Researcher: A loop isoleucine, flanked by phenylalanine and valine, marks the site on our target, a PKD domain-containing protein from Bacteroidota.

The target sequence is: MKATSVLFVAFLFFAASCGKTPFPCFIVSEKEDSIPVNKMVYFNAICSDNAKEYFWAFPNDSVAYEEYVGYIFRDTGNAEVSLMVGNGNKTQRMVKHLHVVQ

The starting minibinder is: NNNNKIEGGIDKEELEEIAKKFANGELSDDELEEKYVEFFSKYPIEVLKAFRDNSSLAYLLLIYVADDKEKARRLLQKAARVVREKIEEYEAQQ

The predicted pose of the binder on its target:
Amino acid sequence: MKATSVLFVAFLFFAASCGKTPFPCFIVSEKEDSIPVNKMVYFNAICSDNAKEYFWAFPNDSVAYEEYVGYIFRDTGNAEVSLMVGNGNKTQRMVKHLHVVQ
Amino acid sequence: NNNNKIEGGIDKEELEEIAKKFANGELSDDELEEKYVEFFSKYPIEVLKAFRDNSSLAYLLLIYVADDKEKARRLLQKAARVVREKIEEYEAQQ
């Protein structure tokens, strides 16, 4: 009789309280397969879910902590950019492989 | 066949219409989610993965909410969440 209602409530409670896992997501201001070398490129983590803290790792040991950051790539070729997002308890990280061109 | 099919196999015009309605206050957060679920359900998994990984399509949505950071956050987070969940559902069924 109430089994459907209990399942529905459990589902909603689970979805609302499912540990608030942070999910990294970021947008790059240039085409990811054609990043211009020696030009400021912008990275925006606004699409991240359940994120309160940000940690960026760029080439050459460069790091940043803002939701919206700029970086200049100095070498052509493949470059890795990582974003780690956190909520105080949990963290999760993603990496994009960009192609930097003249 | 369909003139609405554009970059990445996504119907950009339909996606833009959803964003415009949300920006105009015509859609609640729940209605936005429903529109995204309907929209992304039409595409195969490889198109959803391309959308997840393609910043150019996400920038399309930002045009309509550029003056409102929290509205932009909600617009983009909801799309990313719906796409991620559909990919997870697909992979769980395999």

How do they meet?

Modeller: All structures and effects here are computed rather than measured, with each outcome drawn from a comparison of predicted interfaces. On the binder's fourth helix, S55, A58 and Y59 rest against that isoleucine, target I27. The fifth helix covers target I46 and C47 and forms salt bridges with target D49 and E67. Each round alters the best design so far, the template.

Researcher: What do S55M, A72G and R81Q do to the binder?

Modeller: It is predicted to bind far worse. S55 hydrogen-bonds to target E32, K96 and the V28 backbone, R81 pairs with target D49, and A72 grazes target I46. The variant has no reliable placement. Losing the hydroxyl, losing the charge or loosening the helix with glycine could each contribute.

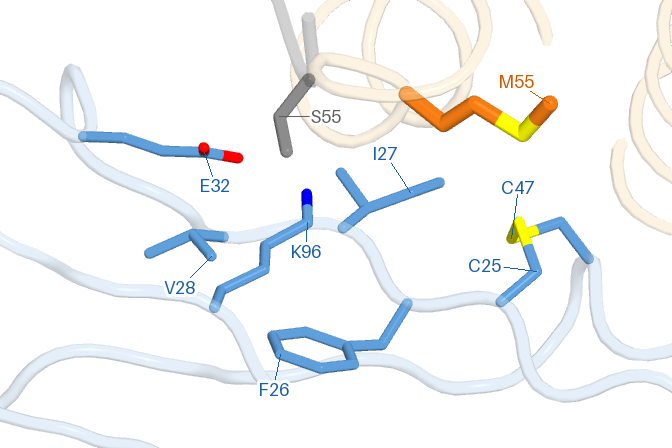
S55M is laid onto the template's pose near target I27, V28, E32 and K96, with the old side chain gray, the new orange and target residues blue. Dashes in these pictures mark polar contacts in a single prediction; the text counts only contacts that most of the models share.

Researcher: And K86L?

Modeller: Predicted affinity is about the same. Neither lysine nor leucine keeps a lasting contact with the target here, and the template stays.

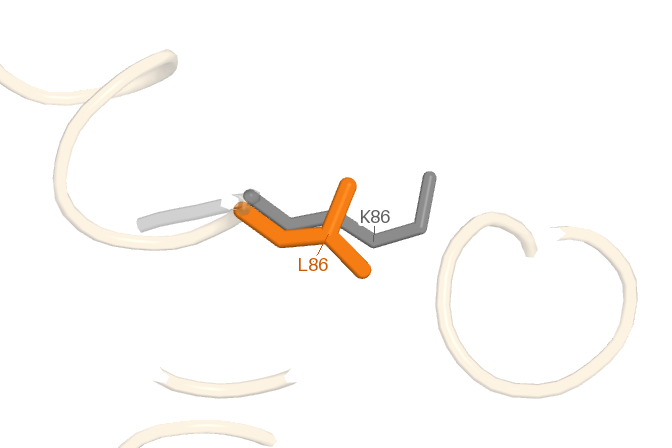
K86L is shown with no target residue close enough to draw.

Researcher: What about Y59N, A80Q and R84V?

Modeller: They come out behind in the prediction. In the template, Y59 lies against target I27 and S29, A80 brushes target C25 and C47, and R84 rests on target F23 while pairing with D49. The new pose is uncertain, but asparagine offers less packing surface than tyrosine, and valine cannot form a salt bridge.

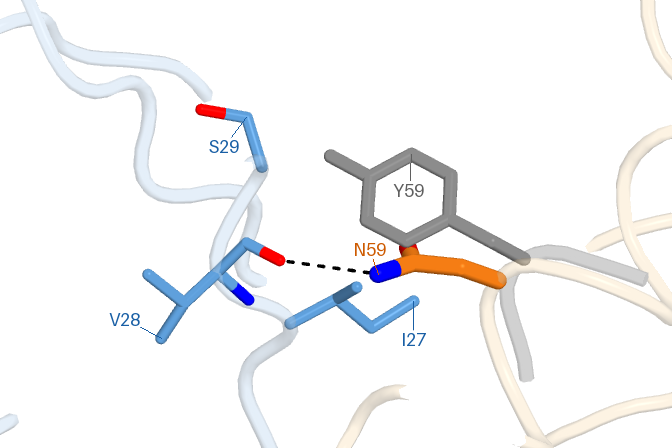
Y59N appears beside target I27, V28 and S29.

Researcher: How do S55A, A58S and A80G fare?

Modeller: They are predicted to diminish binding sharply. Alanine cannot make the side-chain hydrogen bonds of S55, serine makes position 58's contact with target I27 polar, and glycine may weaken the fifth helix. No dependable pose emerges, so these remain possibilities.

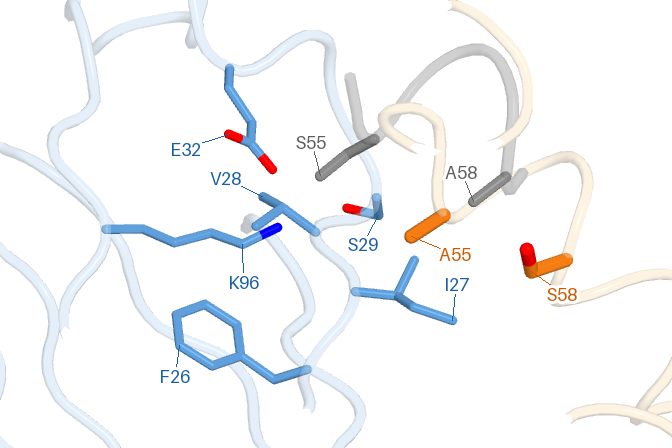
S55A and A58S are shown near target I27, V28, E32 and K96.

Researcher: What follows from S55Q, L62I and R81L?

Modeller: Predicted affinity is much lower. L62 only skims target I27, whereas S55 and R81 make specific polar contacts. Glutamine may be too long for serine's place, and leucine cannot pair with target D49, though the variant cannot be placed with confidence.

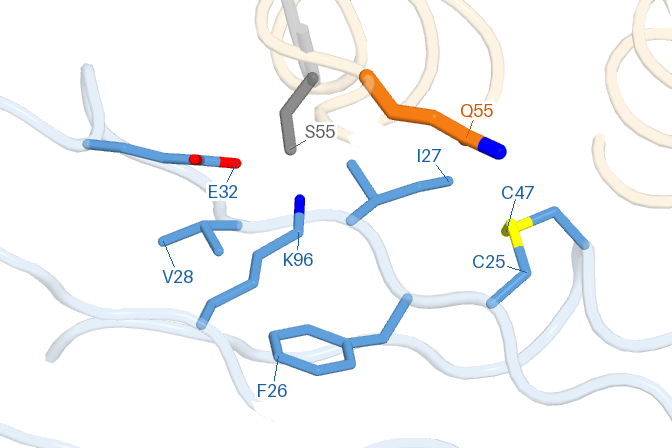
S55Q is shown with target I27, V28, E32 and K96.

Researcher: And a round with A58V, Y59K and R84K?

Modeller: That design is predicted to bind worse. Two side chains lying against target I27 change, as does the arginine spanning target F23 and D49, and the pose becomes doubtful. Lysine keeps the charge at 84, so altered shape there or disturbed packing around I27 may be responsible.

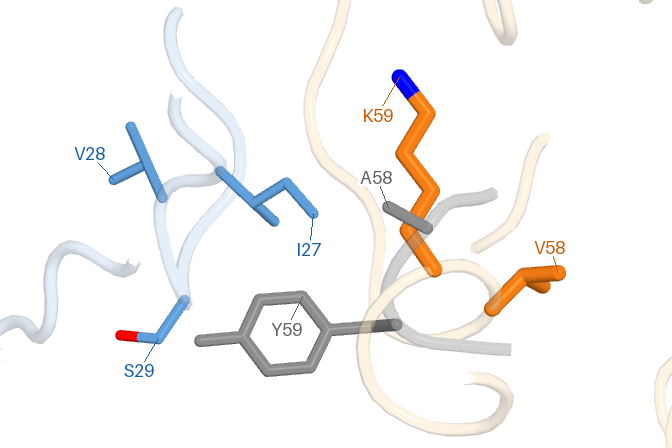
Y59K and A58V appear with target I27, V28 and S29.

Researcher: What about L57E, L76V and K86L?

Modeller: They are predicted to boost binding greatly, and all enter the template. L76 contacts target C47, while the shorter, branched V76 meets both I46 and C47. The binder shifts: S56 takes over from S55 against target I27 and the V28 backbone, and Y59 reaches target C25. Positions 57 and 86 have no stable target contact before or after. Since K86L alone is neutral, a closer fit from valine or an indirect effect of E57 seems likelier, but this round cannot separate them.

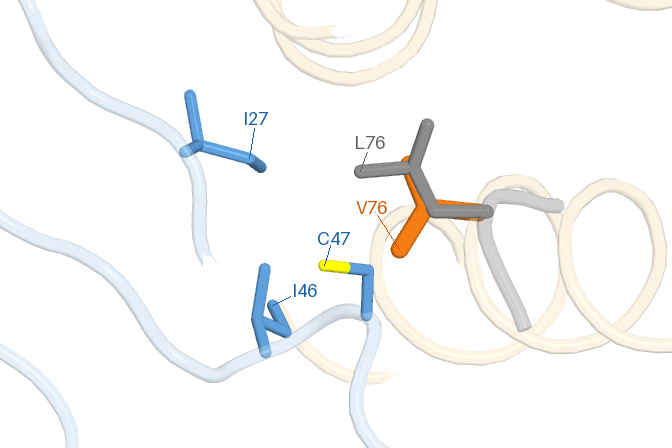
L76V is shown with target I27, I46 and C47.

Researcher: How do A72L, Q77H and A80G compare with that template?

Modeller: They come out behind in the prediction. H77 keeps glutamine's hydrogen bond to the target S48 backbone and adds one to that of I46. Position 72 still only grazes target I46, and G80 loses a light touch on target C47. Meanwhile, binder S56 trades target I27 and V28 for hydrogen bonds to F26, E32 and K96. The added bonds may not repay lost packing or a more flexible helix.

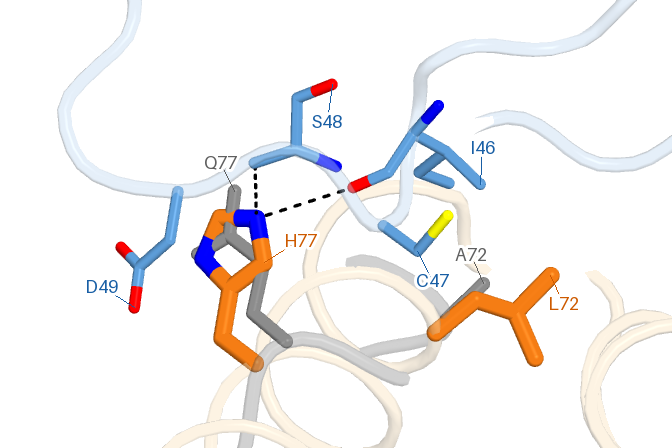
Q77H and A72L appear beside target I46, C47, S48 and D49.

Researcher: What does I63Q do alone?

Modeller: Predicted affinity is far lower. Both side chains only brush target I27, N44 and I46, so the contacts don't explain it. Perhaps a polar amide is poorly tolerated between those isoleucines, or the binder's own packing suffers.

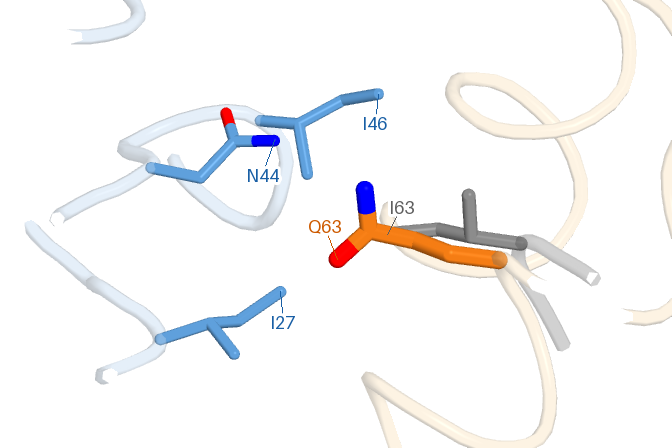
I63Q is shown near target I27, N44 and I46.

Researcher: And F39L, V47A and K69E?

Modeller: This design is predicted to bind better and becomes the template. Binder positions 39 and 47 make no steady contact in either form, while K69E replaces a salt bridge to target E67 with neighbouring negative charges. The contacts don't account for the gain, though that bridge appears dispensable.

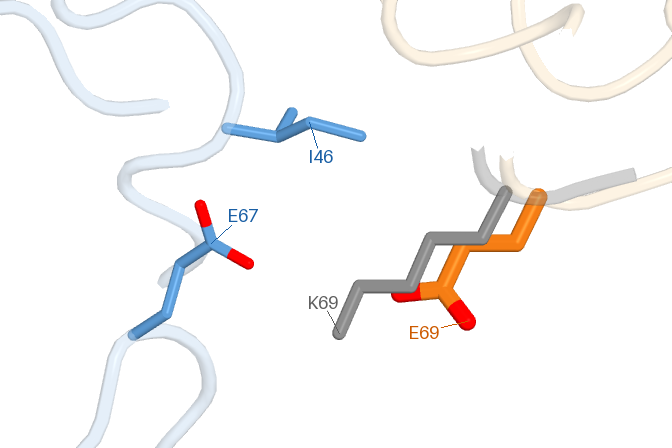
K69E appears with target I46 and E67.

Researcher: What happens with L39F, L60K and V76S?

Modeller: Together they are predicted to diminish binding. K60 retains leucine's contact with target I27 and adds hydrogen bonds to the V28 and S29 backbone, but S76 loses target I46, keeping only C47. Reduced nonpolar packing may outweigh the new bonds, although the reversal at 39, off the interface, could also matter.

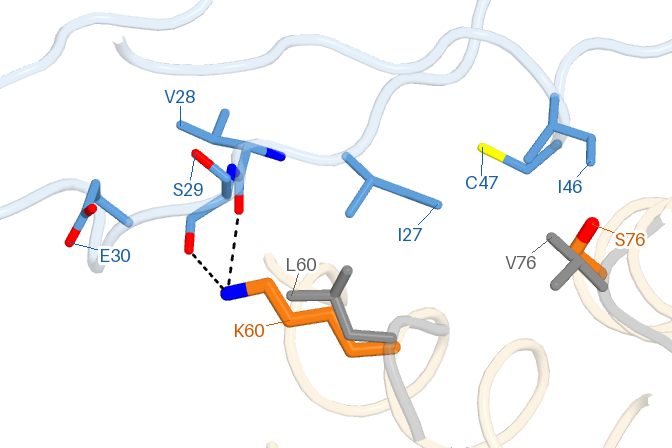
L60K and V76S are shown with target I27, V28, S29, I46 and C47.

Researcher: How about L60I, R81Q and R84Q?

Modeller: They fall far behind in the prediction. In the template, L60 lies on target I27, both arginines pair with target D49, and R84 also covers target F23. Neutral glutamines cannot keep those salt bridges, a plausible cause, but the pose is unresolved and L60I may contribute.

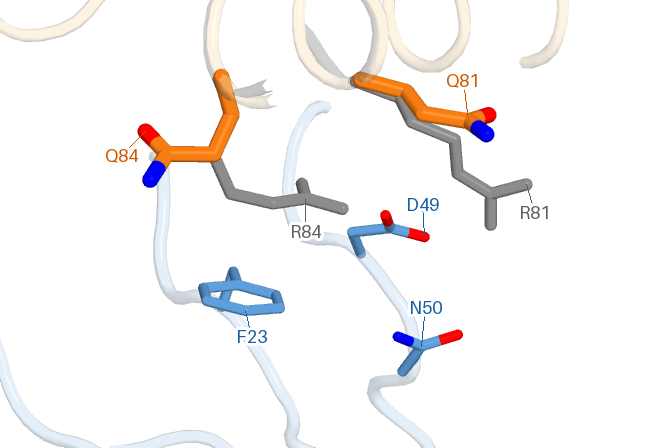
R84Q and R81Q are laid onto the template's pose near target F23, D49 and N50.

Researcher: What does I6L do?

Modeller: It comes out ahead in the prediction and is carried forward. Neither residue, on the binder's first strand, holds a contact with the target, so the effect is presumably indirect, perhaps through the binder's fold.

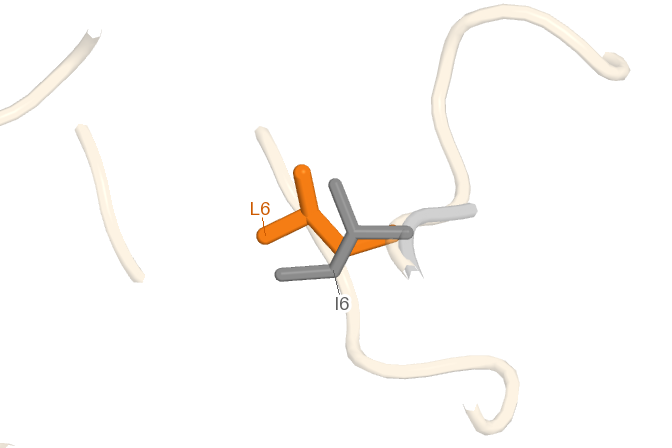
I6L is shown without any target residue in drawing range.

Researcher: And Y59L?

Modeller: Predicted binding is essentially unchanged, so the template keeps tyrosine. Both residues lie against target I27 and C47, suggesting that nonpolar bulk is enough here, without the ring or hydroxyl.

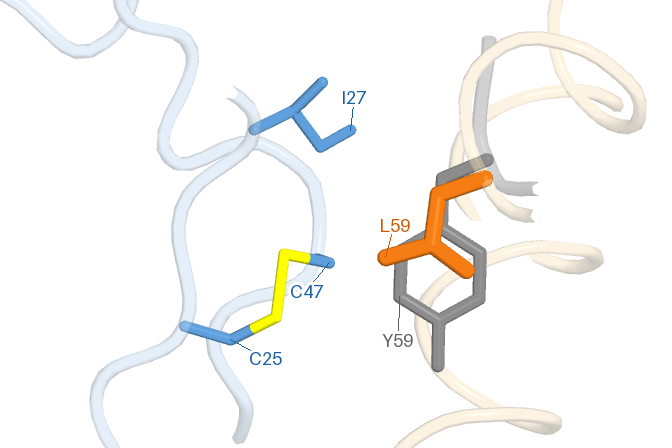
Y59L appears beside target C25, I27 and C47.

Researcher: What comes of S56D, Y59E and R81E?

Modeller: The variant is predicted to bind much worse. S56 and Y59 ordinarily sit against target I27, with S56 bonding to the V28 backbone, while R81 pairs with target D49. No trustworthy pose remains. Carboxylates may be costly to bury against isoleucine, and E81 could repel D49.

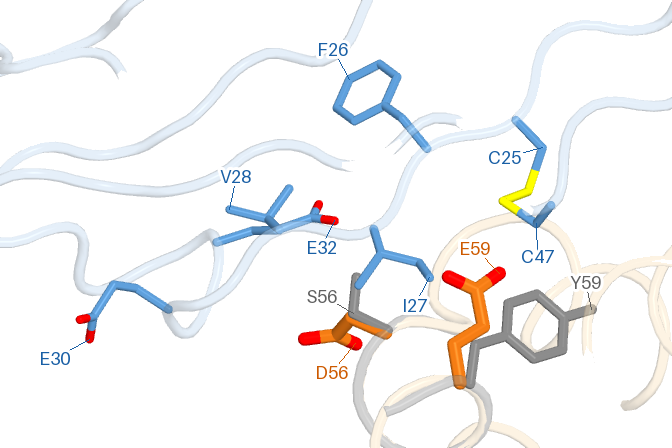
S56D and Y59E are laid onto the template's pose near target I27, V28, E32 and C47.

Researcher: And S56K, I63M and A72L?

Modeller: Predicted affinity is again far lower. K56 still touches target I27 but bonds to the backbone of S29 instead of V28. M63 loses isoleucine's light contacts, while L72 settles onto target I46. Binder Y59 moves from target C47 to N44 and I46, and binder L60 leaves target I27. The longer side chains may displace the fourth helix.

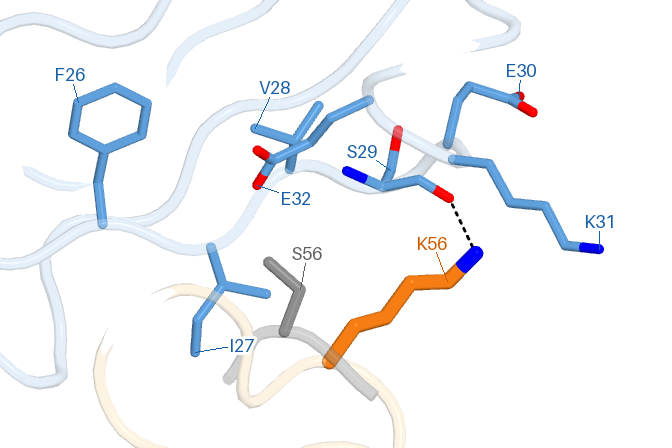
S56K is shown with target I27, V28 and S29.

Researcher: Which design is best overall?

Modeller: The one carrying I6L, F39L, V47A, L57E, K69E, L76V and K86L, which is predicted to bind far better than the start, with a confidently modelled interface.

Its sequence is: NNNNKLEGGIDKEELEEIAKKFANGELSDDELEEKYVELFSKYPIEALKAFRDNSSEAYLLLIYVADDEEKARRLVQKAARVVRELIEEYEAQQ

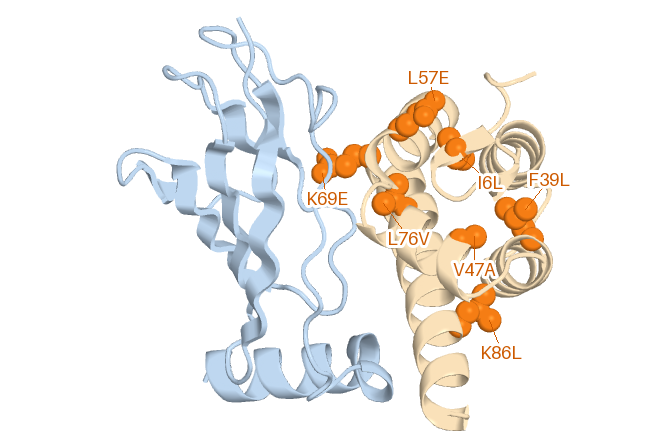
The whole complex shows the target in pale blue and the binder in pale orange, with side chains that differ from the start as orange spheres.

Researcher: So what does this target want from a binder?

Modeller: The predictions favor nonpolar cover for target I27, I46 and C47: tyrosine or leucine at binder position 59, leucine at 60, valine at 76 and isoleucine nearby at 63. Around that patch, they favor small, polar S56 bonding to the target V28 backbone and Q77 bonding to the target I46 and S48 backbone. Arginines at 81 and 84 meet target D49, R73 pairs with target E67, and the binder's D53 backbone bonds to target K96.

They disfavor glutamine at 63, the one loss traced to a single change. Less certainly, because those changes come in groups, they argue against charged residues at 56 or 59, glycine in the fifth helix, removing the arginines facing D49, and trading nonpolar packing for extra hydrogen bonds.